The target is a cupin-superfamily mannose-6-phosphate isomerase from Paracoccaceae: MNKSVKITSPVEVLDHANFSHSVDKEVGVSTNVERFHRPWGFYETLMLGKRFQVKRIVVWPGRKLSLQCHLHRAETWVVVAGCAKVTIDVETKLLSENDFVRIPLGEVHRMENPGKTPMHLIEVQSGVYLGEDDIIRYEDDYGRI

The starting design is a 65-residue minibinder: MSIINEDGLYIYINPEPFKRGNKSYSEGEIWDEDEDEPKVYTFTIPLKAAKSFIKAIKLQIEEER

In silico complex, binder last:
Amino acid sequence: MNKSVKITSPVEVLDHANFSHSVDKEVGVSTNVERFHRPWGFYETLMLGKRFQVKRIVVWPGRKLSLQCHLHRAETWVVVAGCAKVTIDVETKLLSENDFVRIPLGEVHRMENPGKTPMHLIEVQSGVYLGEDDIIRYEDDYGRI
Amino acid sequence: MSIINEDGLYIYINPEPFKRGNKSYSEGEIWDEDEDEPKVYTFTIPLKAAKSFIKAIKLQIEEER
């Protein structure tokens, strides 16, 4: 049977809309949730409220996010699957599954997946301004500085 | 059953876990209670990670008092 072409919402036609390399046994989303793809993996916004935003973040093996800070929010990171190498200020920690760490407001931080499997992490942001433009990047393997 | 309700952040973790392979999982719901018709986001999360998630959020809320 011939397939008809249908225009879908801009979010649903993103490059990875029909593509999944991992079994989402670790954290799955059962509602319509927008996925934002990045060179290091992707994130999904699970909730955006007045003072809180919750994201699911997936980082591919060997990839890392930029070294960054935020002026208006603090964050908490909970490792759900895999392991995370976390930089906060000048300290680096290795977190295992079920570990969590807080990123105080203004602290320079980065997450990295030093492992061989996708790393799944839940990020809880809290603060008076949760816009995606609240970011200062210091090191970026992907040319976004 | 775990419920967090602070500053409009509402999180519910179903107390009945289910198994997938050799791991146990919980279903959860999260929404903004202050919305007139809040969109409920549902998710699944490993049982042990769910406990860490709830603890981490409670600590973060305490820090913002």

The site consists mostly of the target's strands. One binder strand pairs with target G28 and S30, while the binder's helix lies across target V80, F100, I122 and V124 and reaches the polar T76, R102 and S126. Other binder strands cover target L46, M47 and F52. All structures and changes in binding described here are predictions, not measurements. Each step modifies the best design so far, called the reference.

## Step 1: position 9

The substitution is L to V at position 9, where leucine rests against target M47 and F52. It seems, in the prediction, to diminish affinity sharply. No reliable bound arrangement emerges, but the shorter valine may fail to reach this hydrophobic pair.

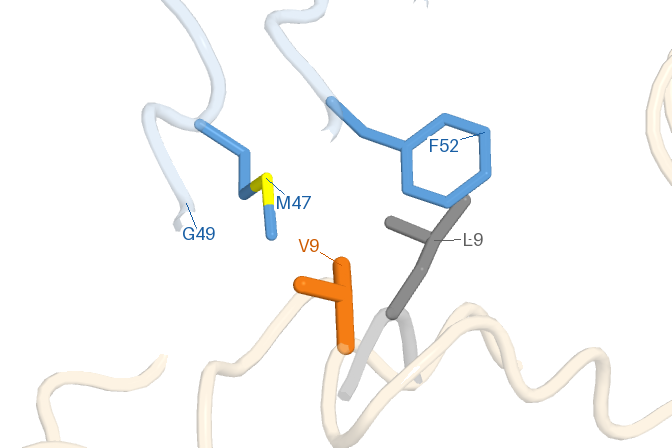
L to V at position 9 is overlaid on the reference pose near target M47 and F52, with the old side chain gray, the new one orange and target residues blue. In every panel, a dashed line is a polar contact in that particular model; the discussion ignores those that don't recur across predictions.

## Step 2: positions 44, 49 and 53

This step combines T to K at position 44, A to D at 49 and F to L at 53. The threonine hydrogen-bonds to target G28, the alanine meets V80 and N98, and the phenylalanine covers I122 and V124. Against the reference, the trio is predicted to make a far poorer binder. Its placement is uncertain. A charge beside target V80 could be costly, as could a smaller hydrophobic group, but the effects cannot be separated.

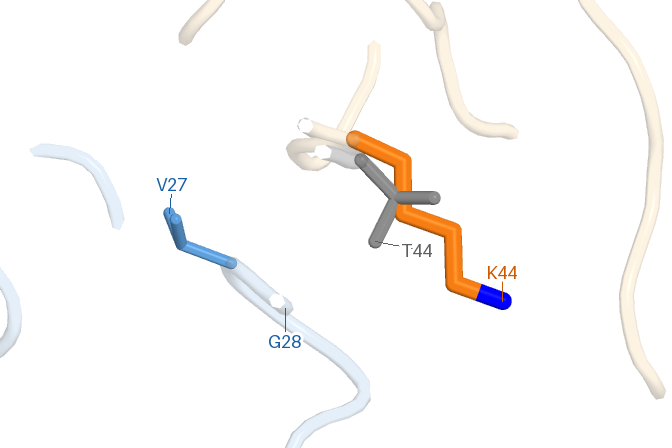
T to K at position 44 is overlaid on the reference pose beside target V27 and G28.

## Step 3: positions 42 and 60

T to F at position 42 accompanies Q to E at 60. The threonine pairs backbones with target S30, and the glutamine hydrogen-bonds to target T76, S126 and the V124 backbone. The bottom line is much poorer predicted binding, with no dependable pose. One possible cause is that glutamate cannot donate hydrogen bonds as glutamine does.

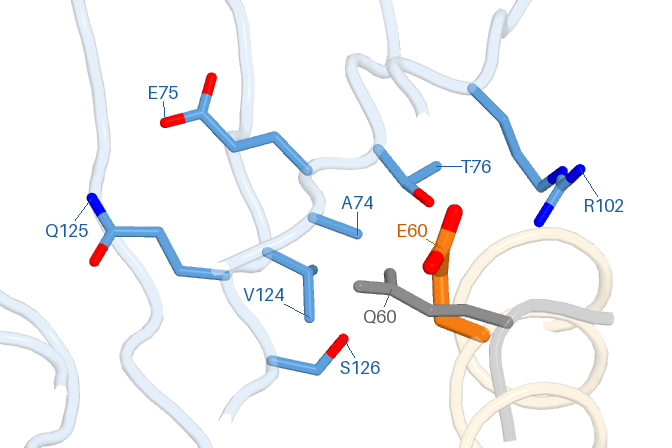
Q to E at position 60 is overlaid on the reference pose near target T76, V124 and S126.

## Step 4: positions 23, 25 and 60

The substitutions are K to F at position 23, Y to F at 25 and Q to N at 60. The lysine forms salt bridges with target E26 and E97, the tyrosine meets E26 and the K25 backbone, and the glutamine links T76, V124 and S126. For this variant, the computed strength of binding shrinks greatly. The complex is unresolved, though losing a charge, a hydroxyl and some amide reach could each weaken polar contacts.

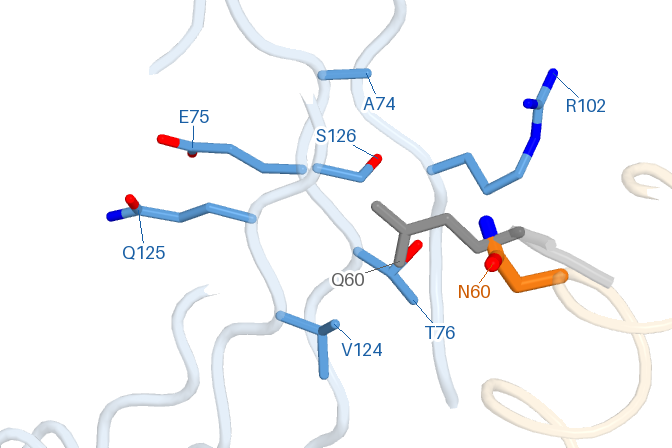
Q to N at position 60 is overlaid on the reference pose near target T76, V124 and S126.

## Step 5: positions 31, 43 and 63

Here W to F at position 31 joins F to P at 43 and E to M at 63. The tryptophan only grazes target M47 and the phenylalanine G28 to S30, while the glutamate forms a salt bridge with R102. The change hurts predicted binding badly and leaves no trustworthy pose. Proline is one suspect, since it could distort the binder's pairing strand.

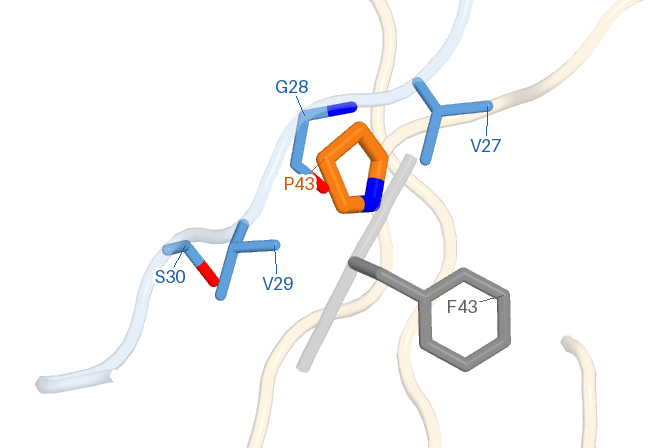
F to P at position 43 is overlaid on the reference pose along target V27 to S30.

## Step 6: position 32

D to N at position 32 replaces a strand residue lying against target G49. In the model, this seems to enhance affinity. The asparagine contacts target M47 and hydrogen-bonds to the L48 backbone, so a neutral amide probably suits this spot better than a carboxylate. It is carried forward.

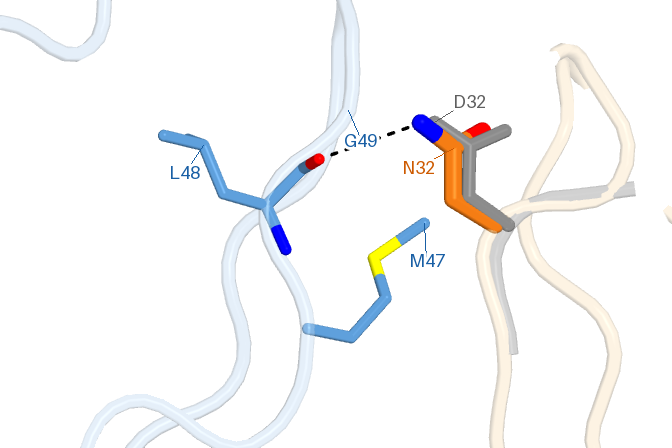
D to N at position 32 appears near target M47, L48 and G49, with the old binder overlaid on the new pose.

## Step 7: position 44

T to S at position 44 alters a residue that pairs backbones with target G28 and also bonds to it through its hydroxyl. Against the reference, this is predicted to give a much poorer binder. Serine keeps only the backbone pairing. Threonine's methyl group may help orient the hydroxyl in this particular design.

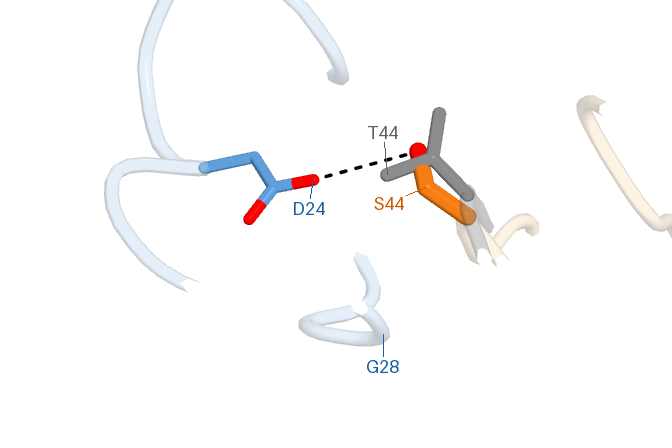
T to S at position 44 appears near target D24 and G28, with the old binder overlaid on the new pose.

## Step 8: positions 44 and 60

T to S at position 44, beside target G28, now comes with Q to H at 60, facing target T76, V124 and S126. The net result is poorer predicted binding. Serine makes both bonds to G28, and histidine fits against target E75 and V124 while bonding to T76 and S126. The loss is smaller than with serine alone, suggesting that histidine compensates in part.

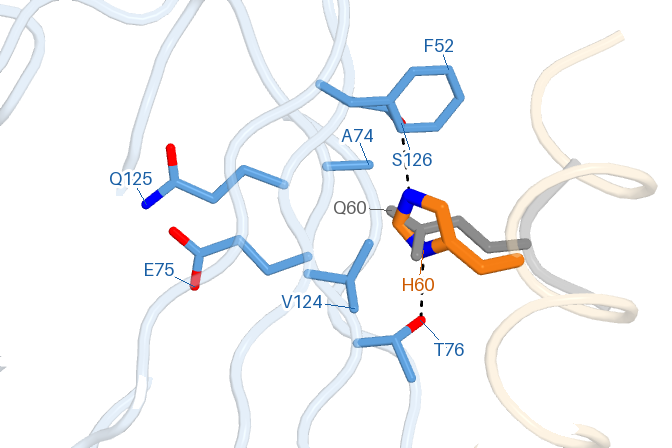
Q to H at position 60 is shown among target E75, T76, V124 and S126.

## Step 9: positions 45 and 60

I to L at position 45, a strand residue touching target V80, is paired with Q to H at 60, where glutamine bonds to target T76, V124 and S126. For this variant, the expected strength of binding grows. Leucine reaches target I122 as well as V80. Histidine adds contact with target A74 and E75 and hydrogen-bonds to T76, R102 and S126. Both plausibly fill the site better, though their shares are unknown, and both enter the reference.

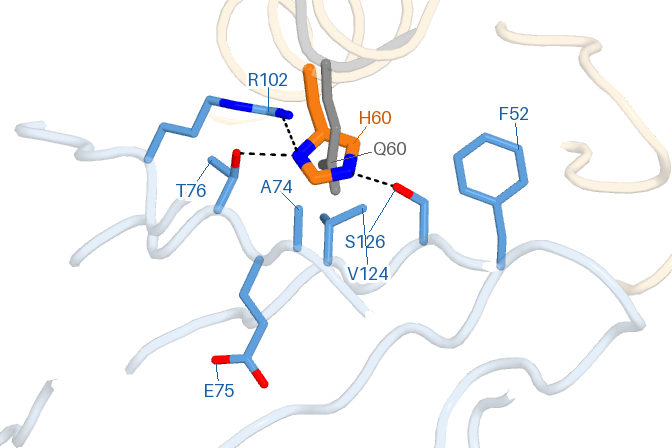
Q to H at position 60 is shown among target A74, E75, T76, R102 and S126.

## Step 10: positions 31, 44 and 63

This step makes W to Y at position 31, T to S at 44 and E to L at 63. The tryptophan skims target M47, the threonine now holds G28 by backbone pairing alone, and the glutamate pairs with R102. The change helps predicted binding, and all three are kept.

Tyrosine remains peripheral, serine adds a bond to the target G28 backbone, and leucine lies against R102 without a salt bridge. Binder H60 loses its bond to target R102, and binder L59 and E64 also give up contacts. These shifts do not clearly explain the gain, and serine's earlier results argue against crediting it alone.

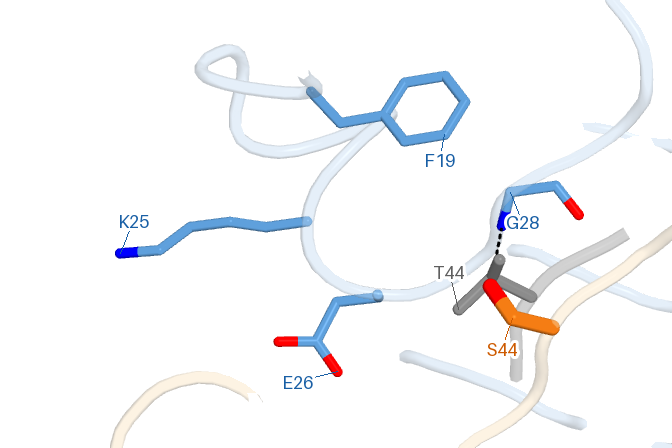
T to S at position 44 is shown near target K25, E26 and G28.

## Step 11: positions 32, 45 and 60

The substitutions are N to D at position 32, L to I at 45 and H to Q at 60. They restore starting residues where asparagine meets target M47 and L48, leucine meets V27, V80 and I122, and histidine meets A74 to T76 and S126. Together they seem to diminish modelled affinity greatly. These positions lose target L48, V27, I122, A74 and E75, which supports the idea that the broader contact matters.

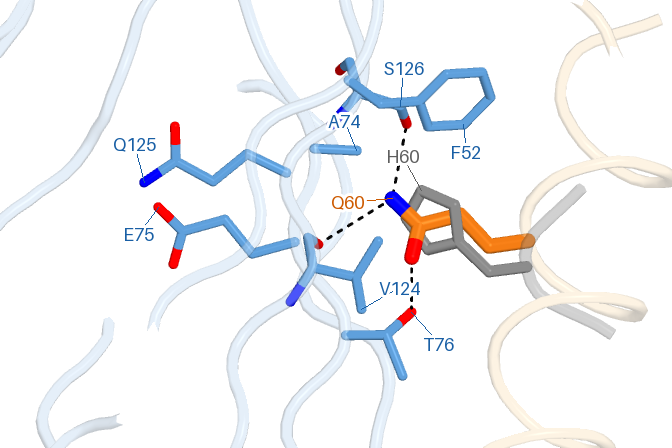
H to Q at position 60 is shown among target A74, E75, T76, V124 and S126.

## Step 12: positions 25 and 55

Y to H at position 25 comes with K to L at 55. The tyrosine bonds to the target K25 backbone, and the lysine leans on F100. Against the reference, the pair is predicted to leave binding about unchanged. Histidine bonds to the target E26 backbone instead, and leucine still touches F100, so each apparently trades like for like. Neither is kept.

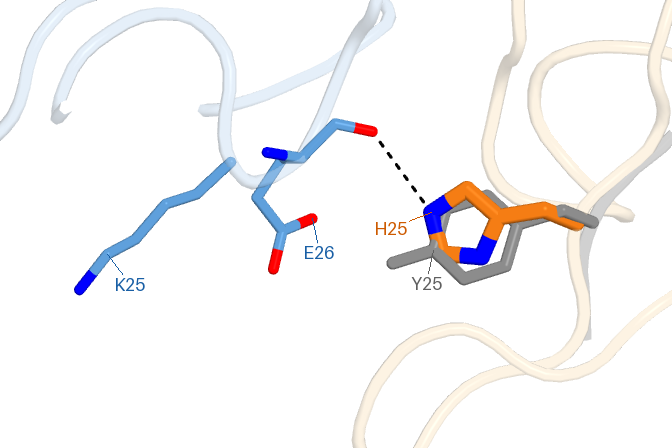
Y to H at position 25 is shown beside target K25 and E26.

## Step 13: positions 8, 35 and 42

G to F at position 8 and E to W at 35 accompany T to Q at 42. The first two sit in loops and scarcely reach target M47 and L48, whereas the threonine bonds to S30 through both backbone and side chain. The upshot is far poorer predicted binding, without a settled pose. Glutamine may be too long for target S30, or the new rings may crowd the loops.

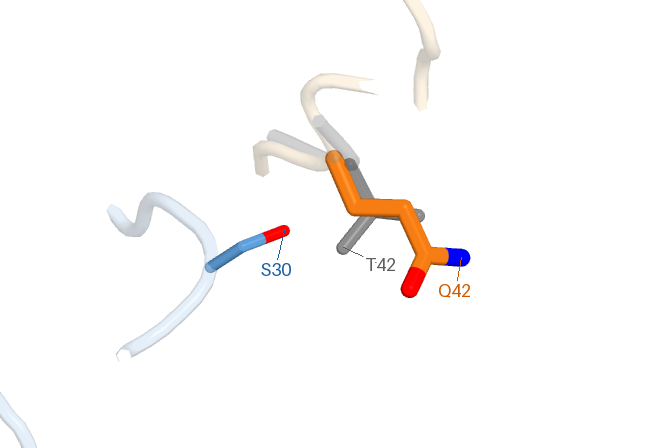
T to Q at position 42 is overlaid on the reference pose beside target S30.

## Step 14: position 9

L to I at position 9 reshapes the side chain that touches target M47 and F52. For this variant, the predicted strength of binding shrinks steeply, and the binder cannot be placed reliably. Since size is preserved, the likely problem is branching next to the backbone, which isoleucine shares with valine.

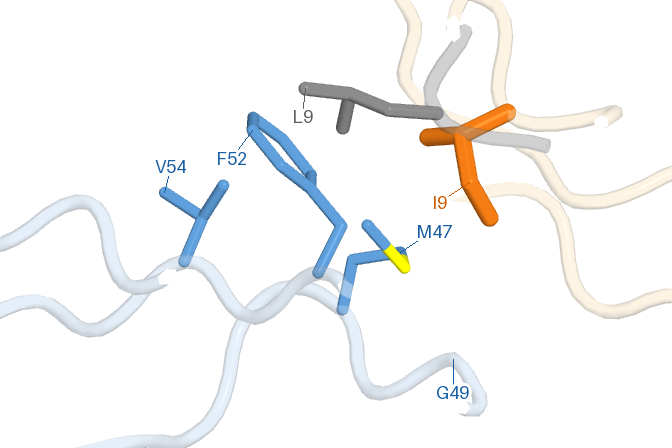
L to I at position 9 is shown near target M47, F52 and V54.

## Step 15: positions 32 and 60

N to S at position 32 and H to L at 60 replace the residues that bond to the target L48 backbone and to T76 and S126, respectively. The change hurts computed binding severely. Serine still touches target M47, and leucine meets F52, V124 and S126, but those hydrogen bonds are gone. Packing alone probably cannot replace them.

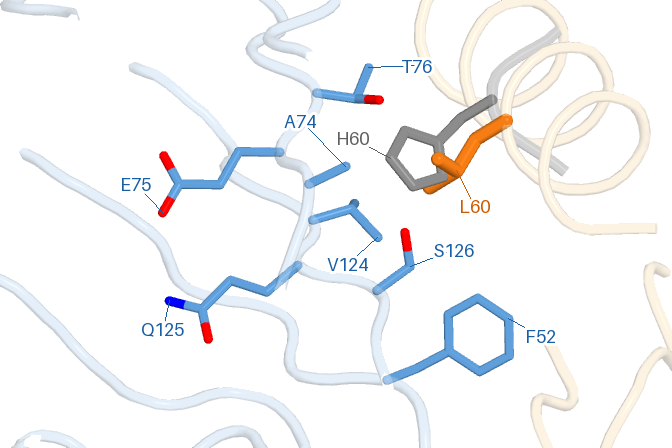
H to L at position 60 is shown among target F52, T76, V124 and S126.

## Step 16: positions 53 and 56

In the helix, F to I at position 53 joins A to V at 56. The phenylalanine covers target V78 and I122, and the alanine faces F100. The pair seems to diminish predicted affinity drastically, and no clear pose results. Both new residues are beta-branched, which helices tend to disfavor, and either could spoil the fit against the target's sheet.

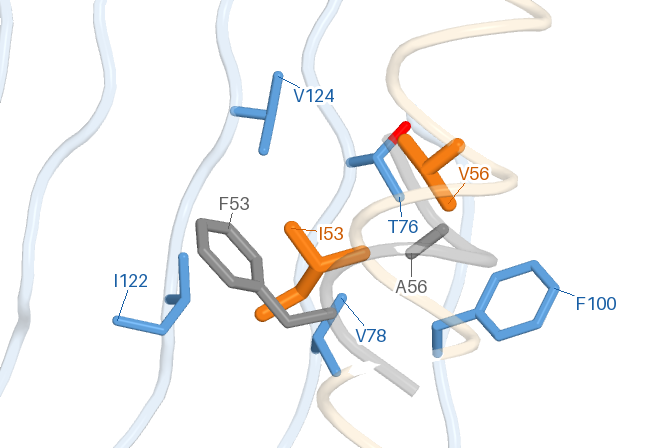
F to I at position 53 and A to V at 56 are shown against target V78, F100 and I122.

## Step 17: position 56

A to K at position 56 changes only the residue facing target F100. Against the reference, it is predicted to yield a far weaker binder. There is no credible complex to inspect, but a long, charged side chain probably lacks room where the helix sits close to the target.

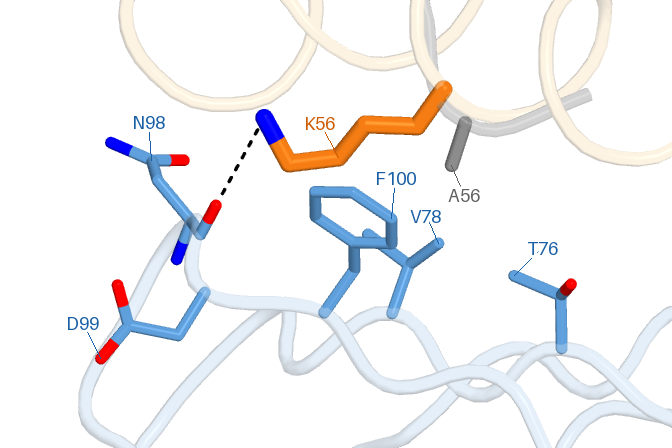
A to K at position 56 is shown near target T76, V78 and F100.

## Step 18: positions 7 and 9

D to A at position 7, a loop residue touching target R51 and F52, accompanies L to I at 9, which touches M47 and F52. The bottom line is much poorer expected binding. Alanine makes no stable contact and binder E6 loses target F52, while isoleucine keeps leucine's partners. A looser hold around target F52 may contribute, although isoleucine alone already brings a large predicted loss.

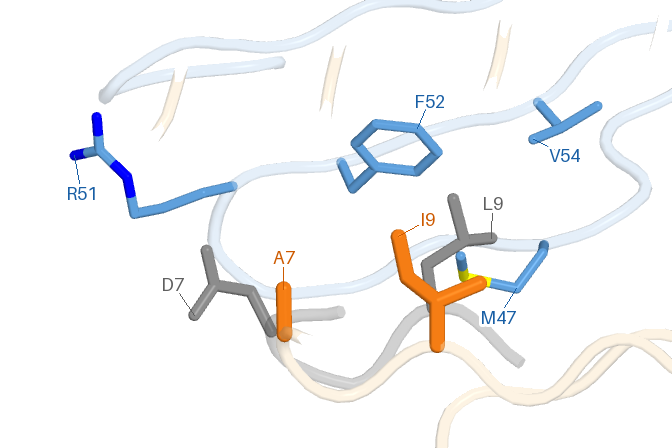
D to A at position 7 and L to I at 9 are shown near target M47, R51 and F52.

## The resulting design

The best design overall is the one from step 10: MSIINEDGLYIYINPEPFKRGNKSYSEGEIYNEDEDEPKVYTFSLPLKAAKSFIKAIKLHIELER

It carries Y31, N32, S44, L45, H60 and L63, and is predicted to bind far better than the starting design.

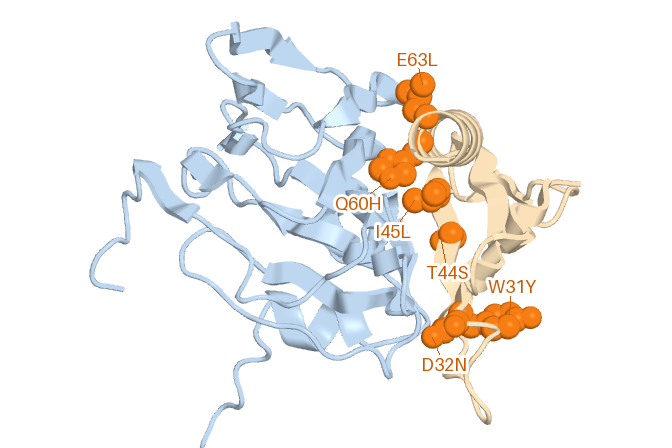
The whole complex shows the target in pale blue and the binder in pale orange, with side chains that differ from the start as orange spheres.

## What the target wants

The predictions favor a binder strand paired with target G28 and S30, carrying threonine at 42, a small hydroxyl residue at 44 and leucine at 45 to reach target V27, V80 and I122. Whether serine or threonine serves better at 44 appears to depend on the surrounding design.

On the binder's helix, they favor phenylalanine at 53, a small alanine at 56, and histidine at 60, which combines broad packing with hydrogen bonds to target T76 and S126. Around target M47 and F52, they favor leucine at binder position 9 and a neutral amide at 32. Binder positions 25 and 55 show some tolerance.

The clearest things to avoid are beta-branching at binder position 9 and lysine at 56. Evidence from combined substitutions, which is less certain, also weighs against larger residues at 42, proline at 43, charge at 44 or 49, loss of the ring at 53, and glutamate, asparagine or leucine at 60.